The surface we are looking at is a stretch of beta strands, with loops along its edges, on a DUF3876 domain-containing protein from Parabacteroides. Aromatic, polar and charged side chains all face outward here, and across them lies a helical minibinder of 81 residues. Every structure and every binding outcome you will hear about is computed, not measured.

Here is the target: MNELRDILKMVQVVQCECFGTEVTIAIFTNQKYFSVHVQRADRDYEVVYSDKFYSTETLAINTKKFAGLYAFVVDEAFRIGYTLIGNKFTKVENRCEAG

And here is the starting binder: GPPPKSDEEVEEVREELNEMAINGEYDEVIEELKELLGDEEKVERIVEKYAEEGMNEEEVVFMSIDEVMFMLIMRVRRANQ

Most of the contact comes from the binder's fourth helix. Its M63, D66 and F70 lie over the strands around the target's F28 and H37, and its M74 and R78 reach the target's Y45 in a loop. The first and third helices add contacts of their own. Each step mutates the working design, meaning the best one so far, and is judged against it.

We begin with E to D at position 67, which is predicted to improve binding. The glutamate rests against the target's V47. The aspartate keeps that contact and adds a hydrogen bond to the target's H37, although the binder's neighboring D66 loses its hydrogen bond to the target's S35. The charge is unchanged, so the likely explanation is reach: one methylene fewer puts the carboxylate where the histidine can use it. D67 joins the working design.

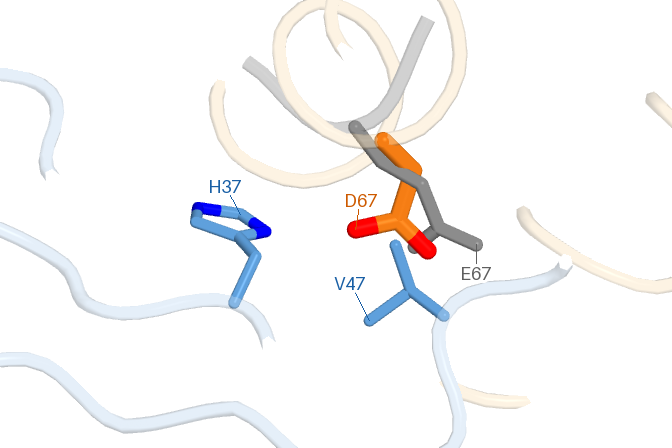
E to D at position 67, with the old side chain in gray, the new one in orange and the target's H37 and V47 in blue. Here and below, any dashes link polar atoms that lie close in one sampled model; only those that persist from model to model count as bonds in the text.

Next door we try D to K at position 66, and the modelled interaction gets much weaker. The aspartate sits against the target's F28 and H37, whereas the lysine variant cannot be placed on the target with confidence. Lysine is both longer and opposite in charge, and either could be the trouble. We keep D66.

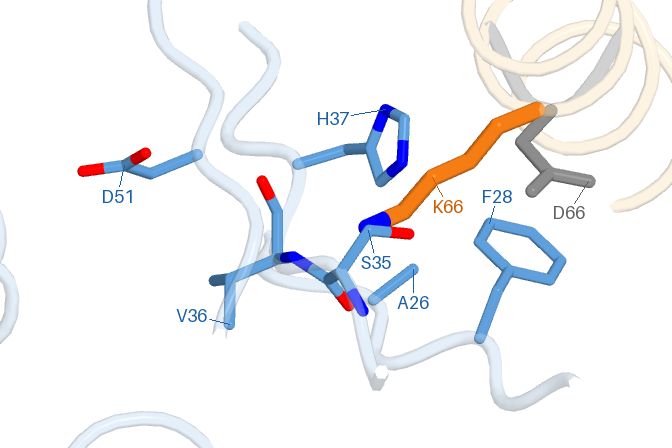
D to K at position 66, laid onto the earlier design's pose, near the target's F28, S35 and H37.

Now two mutations together, D to Q at position 67 and M to R at position 74. The pair comes out far behind in the prediction. In the working design, D67 bonds to the target's H37 and M74 leans on the target's Y45, but the variant has no reliable arrangement to inspect. Removing an acid while adding a long base may suit this patch poorly, though we cannot divide the blame. Neither mutation is kept.

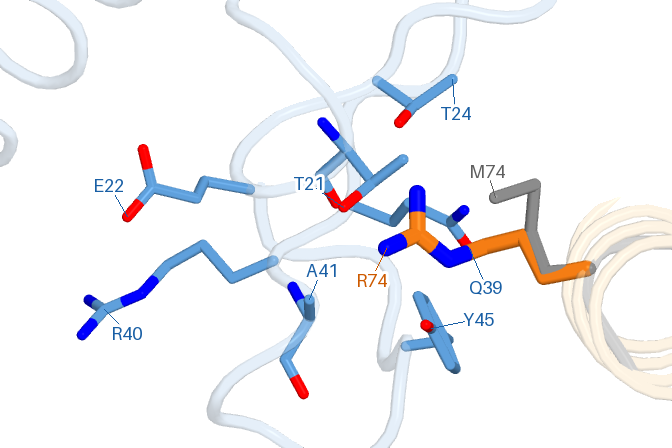
M to R at position 74, overlaid on the earlier design's pose, with the target's T24, Q39 and Y45.

On the third helix, R to I at position 45 is computed to be strongly unfavorable. In the working design this arginine forms a salt bridge with the target's E46. Isoleucine makes no lasting contact with the target, and although the binder's M74 picks up a contact with the target's T24, that apparently cannot make up for the lost charge pair. The arginine stays.

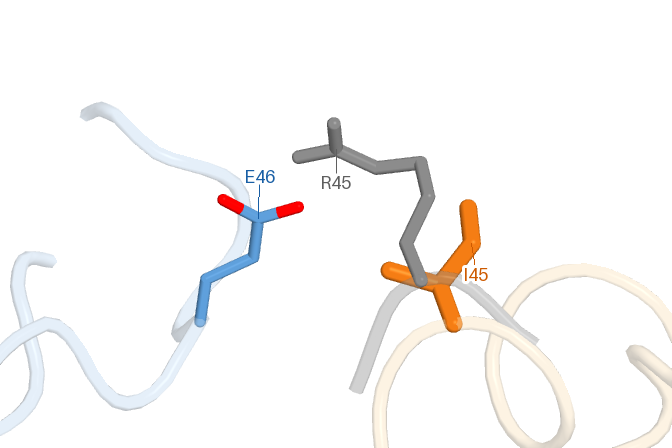
R to I at position 45, beside the target's E46.

The next step puts in tyrosines, E to Y at position 59 and R to Y at position 78. This variant is predicted to bind far worse. The original residues sit toward opposite ends of the fourth helix, E59 hydrogen bonding to the target's Y54 and R78 lying against the target's Y45. After the swap the binder's placement is uncertain, so the contacts cannot tell us which ring is at fault. Both mutations are dropped.

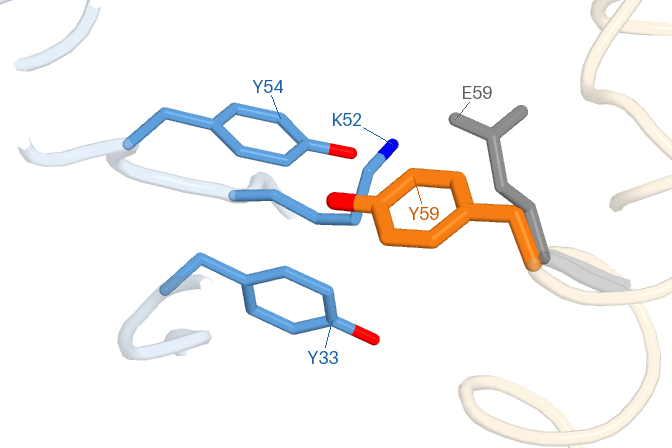
E to Y at position 59, laid onto the earlier design's pose, with the target's Y33, K52 and Y54.

Over on the first helix, R to S at position 14 is predicted to impair binding severely. The arginine lies along the target's F28 and hydrogen bonds to the backbone of its T29. Serine is probably too short to do either job, and the variant settles into no convincing pose. We hold on to R14.

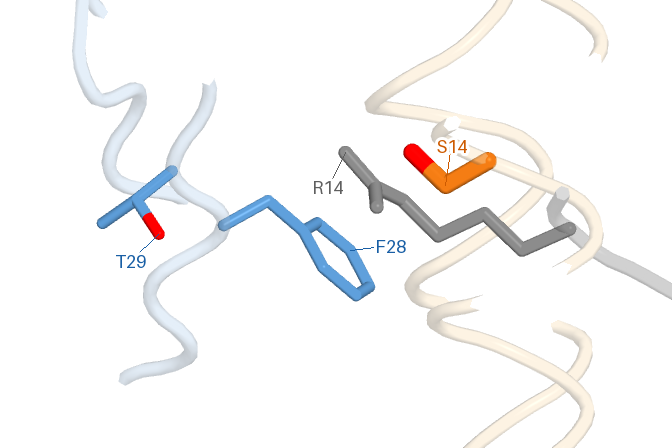
R to S at position 14, next to the target's F28 and T29.

Back on the fourth helix, we change F to R at position 70, and the modelled interaction becomes far weaker. Consider how much that phenylalanine covers: the target's T24, I25, A26, F28, H37 and Q39, on neighboring strands. We have no trustworthy structure for the arginine variant, but a flexible, charged side chain would presumably be costly to bury where a flat, nonpolar ring has been. F70 remains.

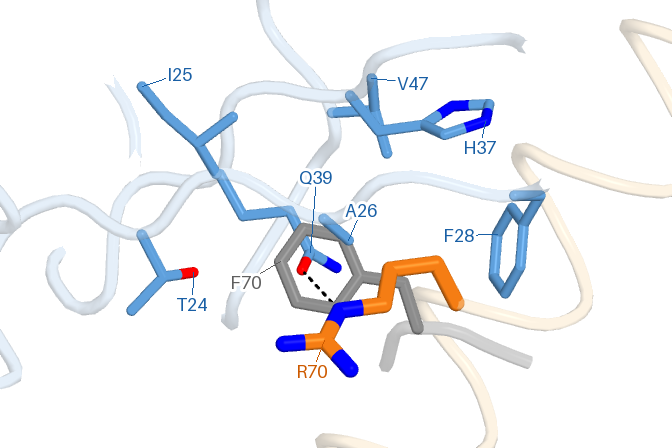
F to R at position 70, among the target's T24, A26, F28, H37 and Q39.

Then comes Y to Q at position 50, along with E to W at position 59. The combination is computed to be highly unfavorable. The binder's Y50 both touches and hydrogen bonds to the target's S50, while E59 bonds to the target's Y54. Disturbing those polar links is a plausible cause, but the new complex is too uncertain to confirm it, and neither mutation is tested alone. The working design is unchanged.

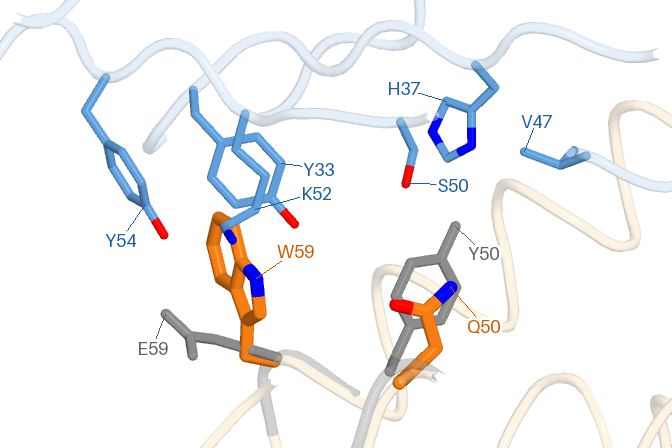
E to W at position 59 and Y to Q at position 50, overlaid on the earlier design's pose, with the target's S50, K52 and Y54.

What about F to W at position 70? It comes out well behind in the prediction. Tryptophan covers the same target residues as phenylalanine and even adds a hydrogen bond to the target's Q39. Elsewhere, though, the binder's R14 loses its bond to the backbone of the target's T29, and the binder's M69 comes off the target's F28. The larger ring may shift how the whole binder sits, which is why a new hydrogen bond has to be weighed against the rest of the interface. We stay with phenylalanine.

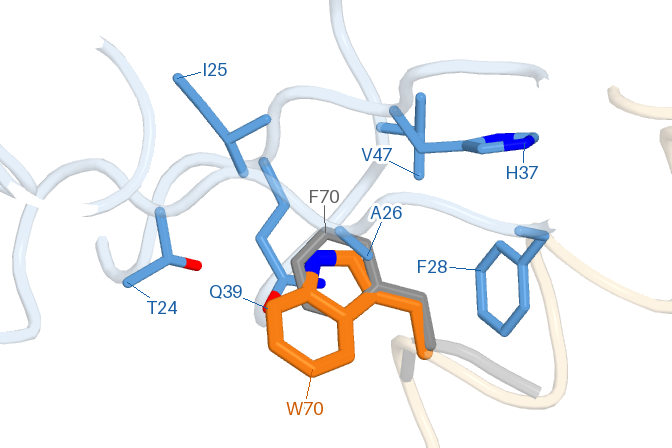
F to W at position 70, over the target's T24, I25, A26, F28, H37 and Q39.

The next step pairs I to L at position 22 with M to Q at position 74, and this design is predicted to bind better. On the first helix, I22 has no consistent contact, and leucine only grazes the target's Q31. Glutamine at 74 keeps methionine's contact with the target's Y45, and its amide adds a hydrogen bond to the target's Q39. That bond is an attractive explanation, but the mutations arrive together, so the credit belongs to the pair. Both are carried forward.

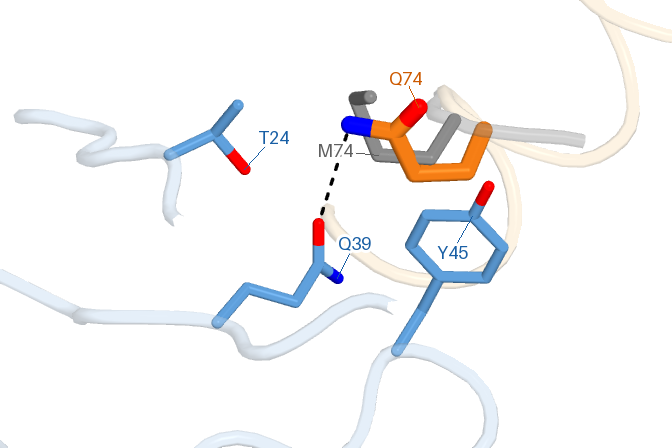
M to Q at position 74, with the target's T24, Q39 and Y45.

Now take F to N at position 62 together with D to W at position 67. They are predicted to impair binding greatly. Beforehand, F62 just brushes the target's N30 and Y33, and D67 meets the target's H37 and V47. Afterward, no dependable binding geometry emerges. A bulky indole in place of a short acid could well cause crowding, though the asparagine may contribute too. We discard both.

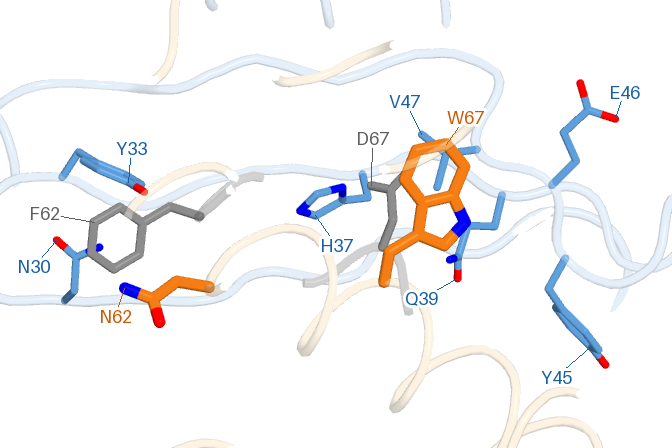
D to W at position 67 and F to N at position 62, near the target's N30, Y33, H37 and V47.

A single mutation follows, F to L at position 62, and it is computed to be favorable. Where phenylalanine only skims the target's N30 and Y33, leucine nestles against Y33. The smaller, branched side chain seems to fit beside that ring more easily while staying hydrophobic. L62 enters the working design.

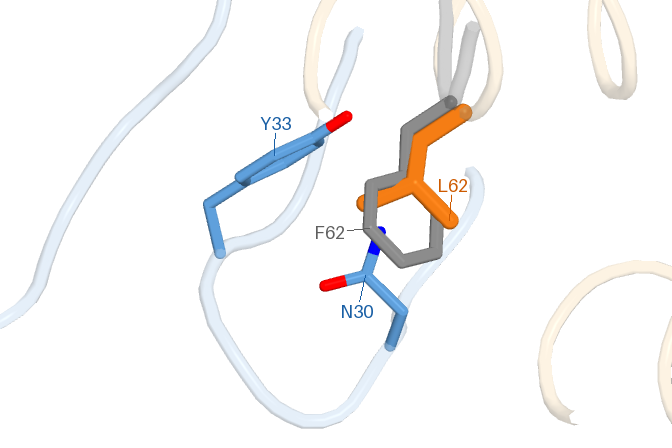
F to L at position 62, beside the target's N30 and Y33.

With A to V at position 51 and D to E at position 66, the modelled interaction weakens sharply. A51, on the third helix, has no stable contact with the target, while D66 lies against the target's F28 and H37. The variant's position is unresolved. Charge is conserved here, so extra size is the suspect, whether at the interface or within the binder itself. Neither mutation goes forward.

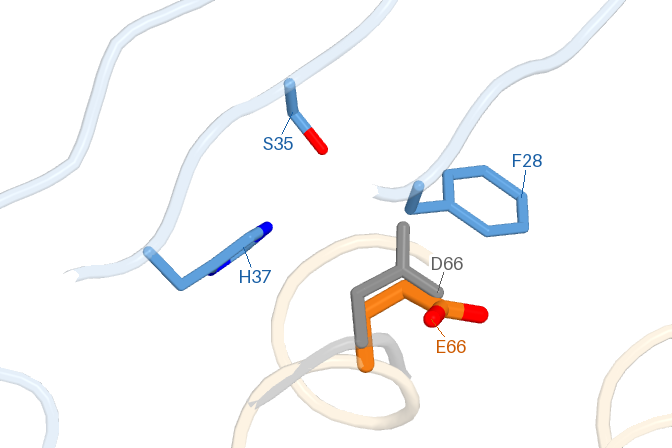
D to E at position 66, with the target's F28, S35 and H37.

We turn to D to I at position 67, which is predicted to bind much worse. Isoleucine might look like a good neighbor for the target's V47, but its side chain cannot replace aspartate's hydrogen bond to the target's H37, and the prediction finds no secure pose. This supports the idea that a short acid suits the spot, and D67 stays.

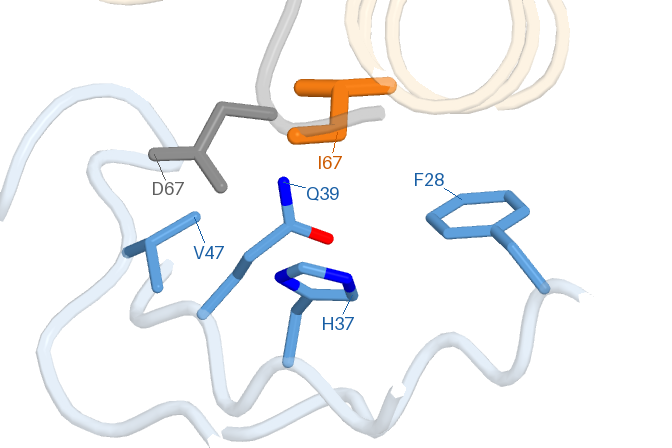
D to I at position 67, near the target's F28, H37, Q39 and V47.

One helical turn away, M to D at position 63 comes out a long way behind in the prediction. Methionine spreads across the target's Y33, S35, H37 and K52. You might expect an acid to pair with that lysine, but the variant yields no credible complex. Aspartate probably lacks the length and nonpolar surface to fill the space. We keep the methionine.

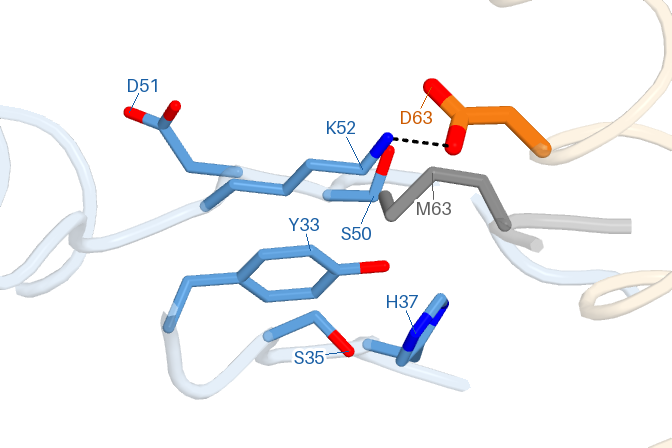
M to D at position 63, among the target's Y33, S35, H37 and K52.

On the first helix we combine R to V at position 14 with L to G at position 22, and the result is computed to be very unfavorable. R14 engages the target's F28 and T29, and L22 lightly meets the target's Q31 and K32. Where the variant would sit is unclear. Valine lacks arginine's reach and hydrogen bond donors, and glycine tends to loosen a helix, so either could be responsible. Both are left out.

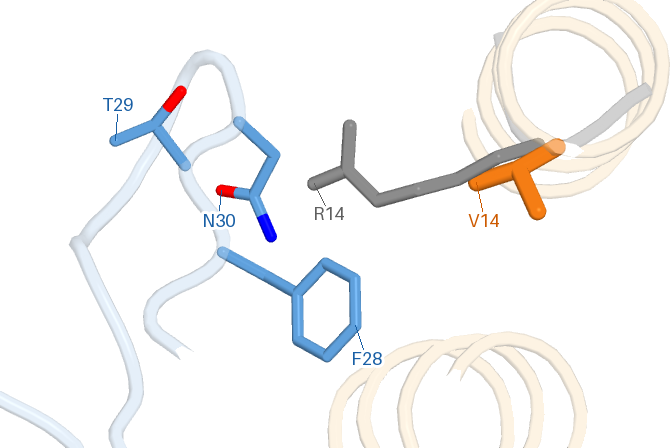
R to V at position 14, laid onto the earlier design's pose, with the target's F28, T29 and N30.

So the best design carries I to L at position 22, F to L at position 62, E to D at position 67 and M to Q at position 74. It is predicted to bind far better than the starting binder, and its interface is modelled with confidence.

Here is its sequence: GPPPKSDEEVEEVREELNEMALNGEYDEVIEELKELLGDEEKVERIVEKYAEEGMNEEEVVLMSIDDVMFMLIQRVRRANQ

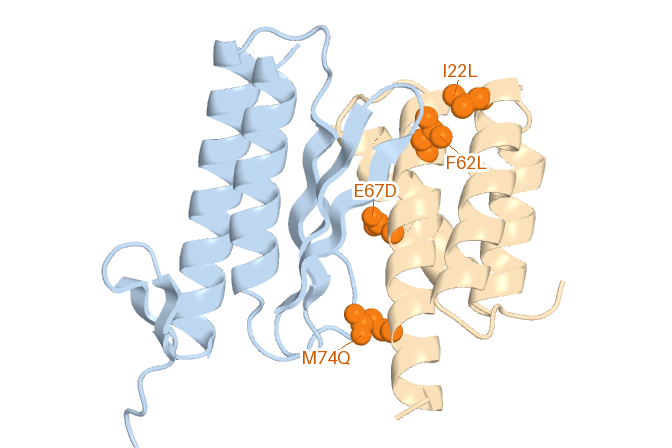
The whole final complex, with the target in pale blue, the binder in pale orange and the side chains that differ from the start as orange spheres.

What, then, does this target want? Over its strands, the predictions favor nonpolar side chains of well-matched size: phenylalanine at binder position 70, methionine at 63 and leucine at 62, with I73 also resting on the target's F28. Among these they favor short acids at 66 and 67, both meeting the target's H37, the latter through a hydrogen bond.

Around that center, the predictions favor long, polar side chains. Arginine at 14 reaches the target's F28 and the backbone of T29. Arginine is also preferred to isoleucine at 45, although its salt bridge is not among the final design's contacts. Glutamine at 74 bonds to the target's Q39, with a predicted benefit seen only alongside leucine at 22. The final model also pairs the binder's K42 and E58 with the target's D44 and K32, and the binder's Y50 and E59 with the target's S50 and Y54, though no step tests these individually.

As for what to avoid, the predictions argue against putting a charge in place of M63 or F70, reversing the charge at 66, making 67 hydrophobic, shortening R14, or enlarging the ring at 70, even when that brings a new hydrogen bond.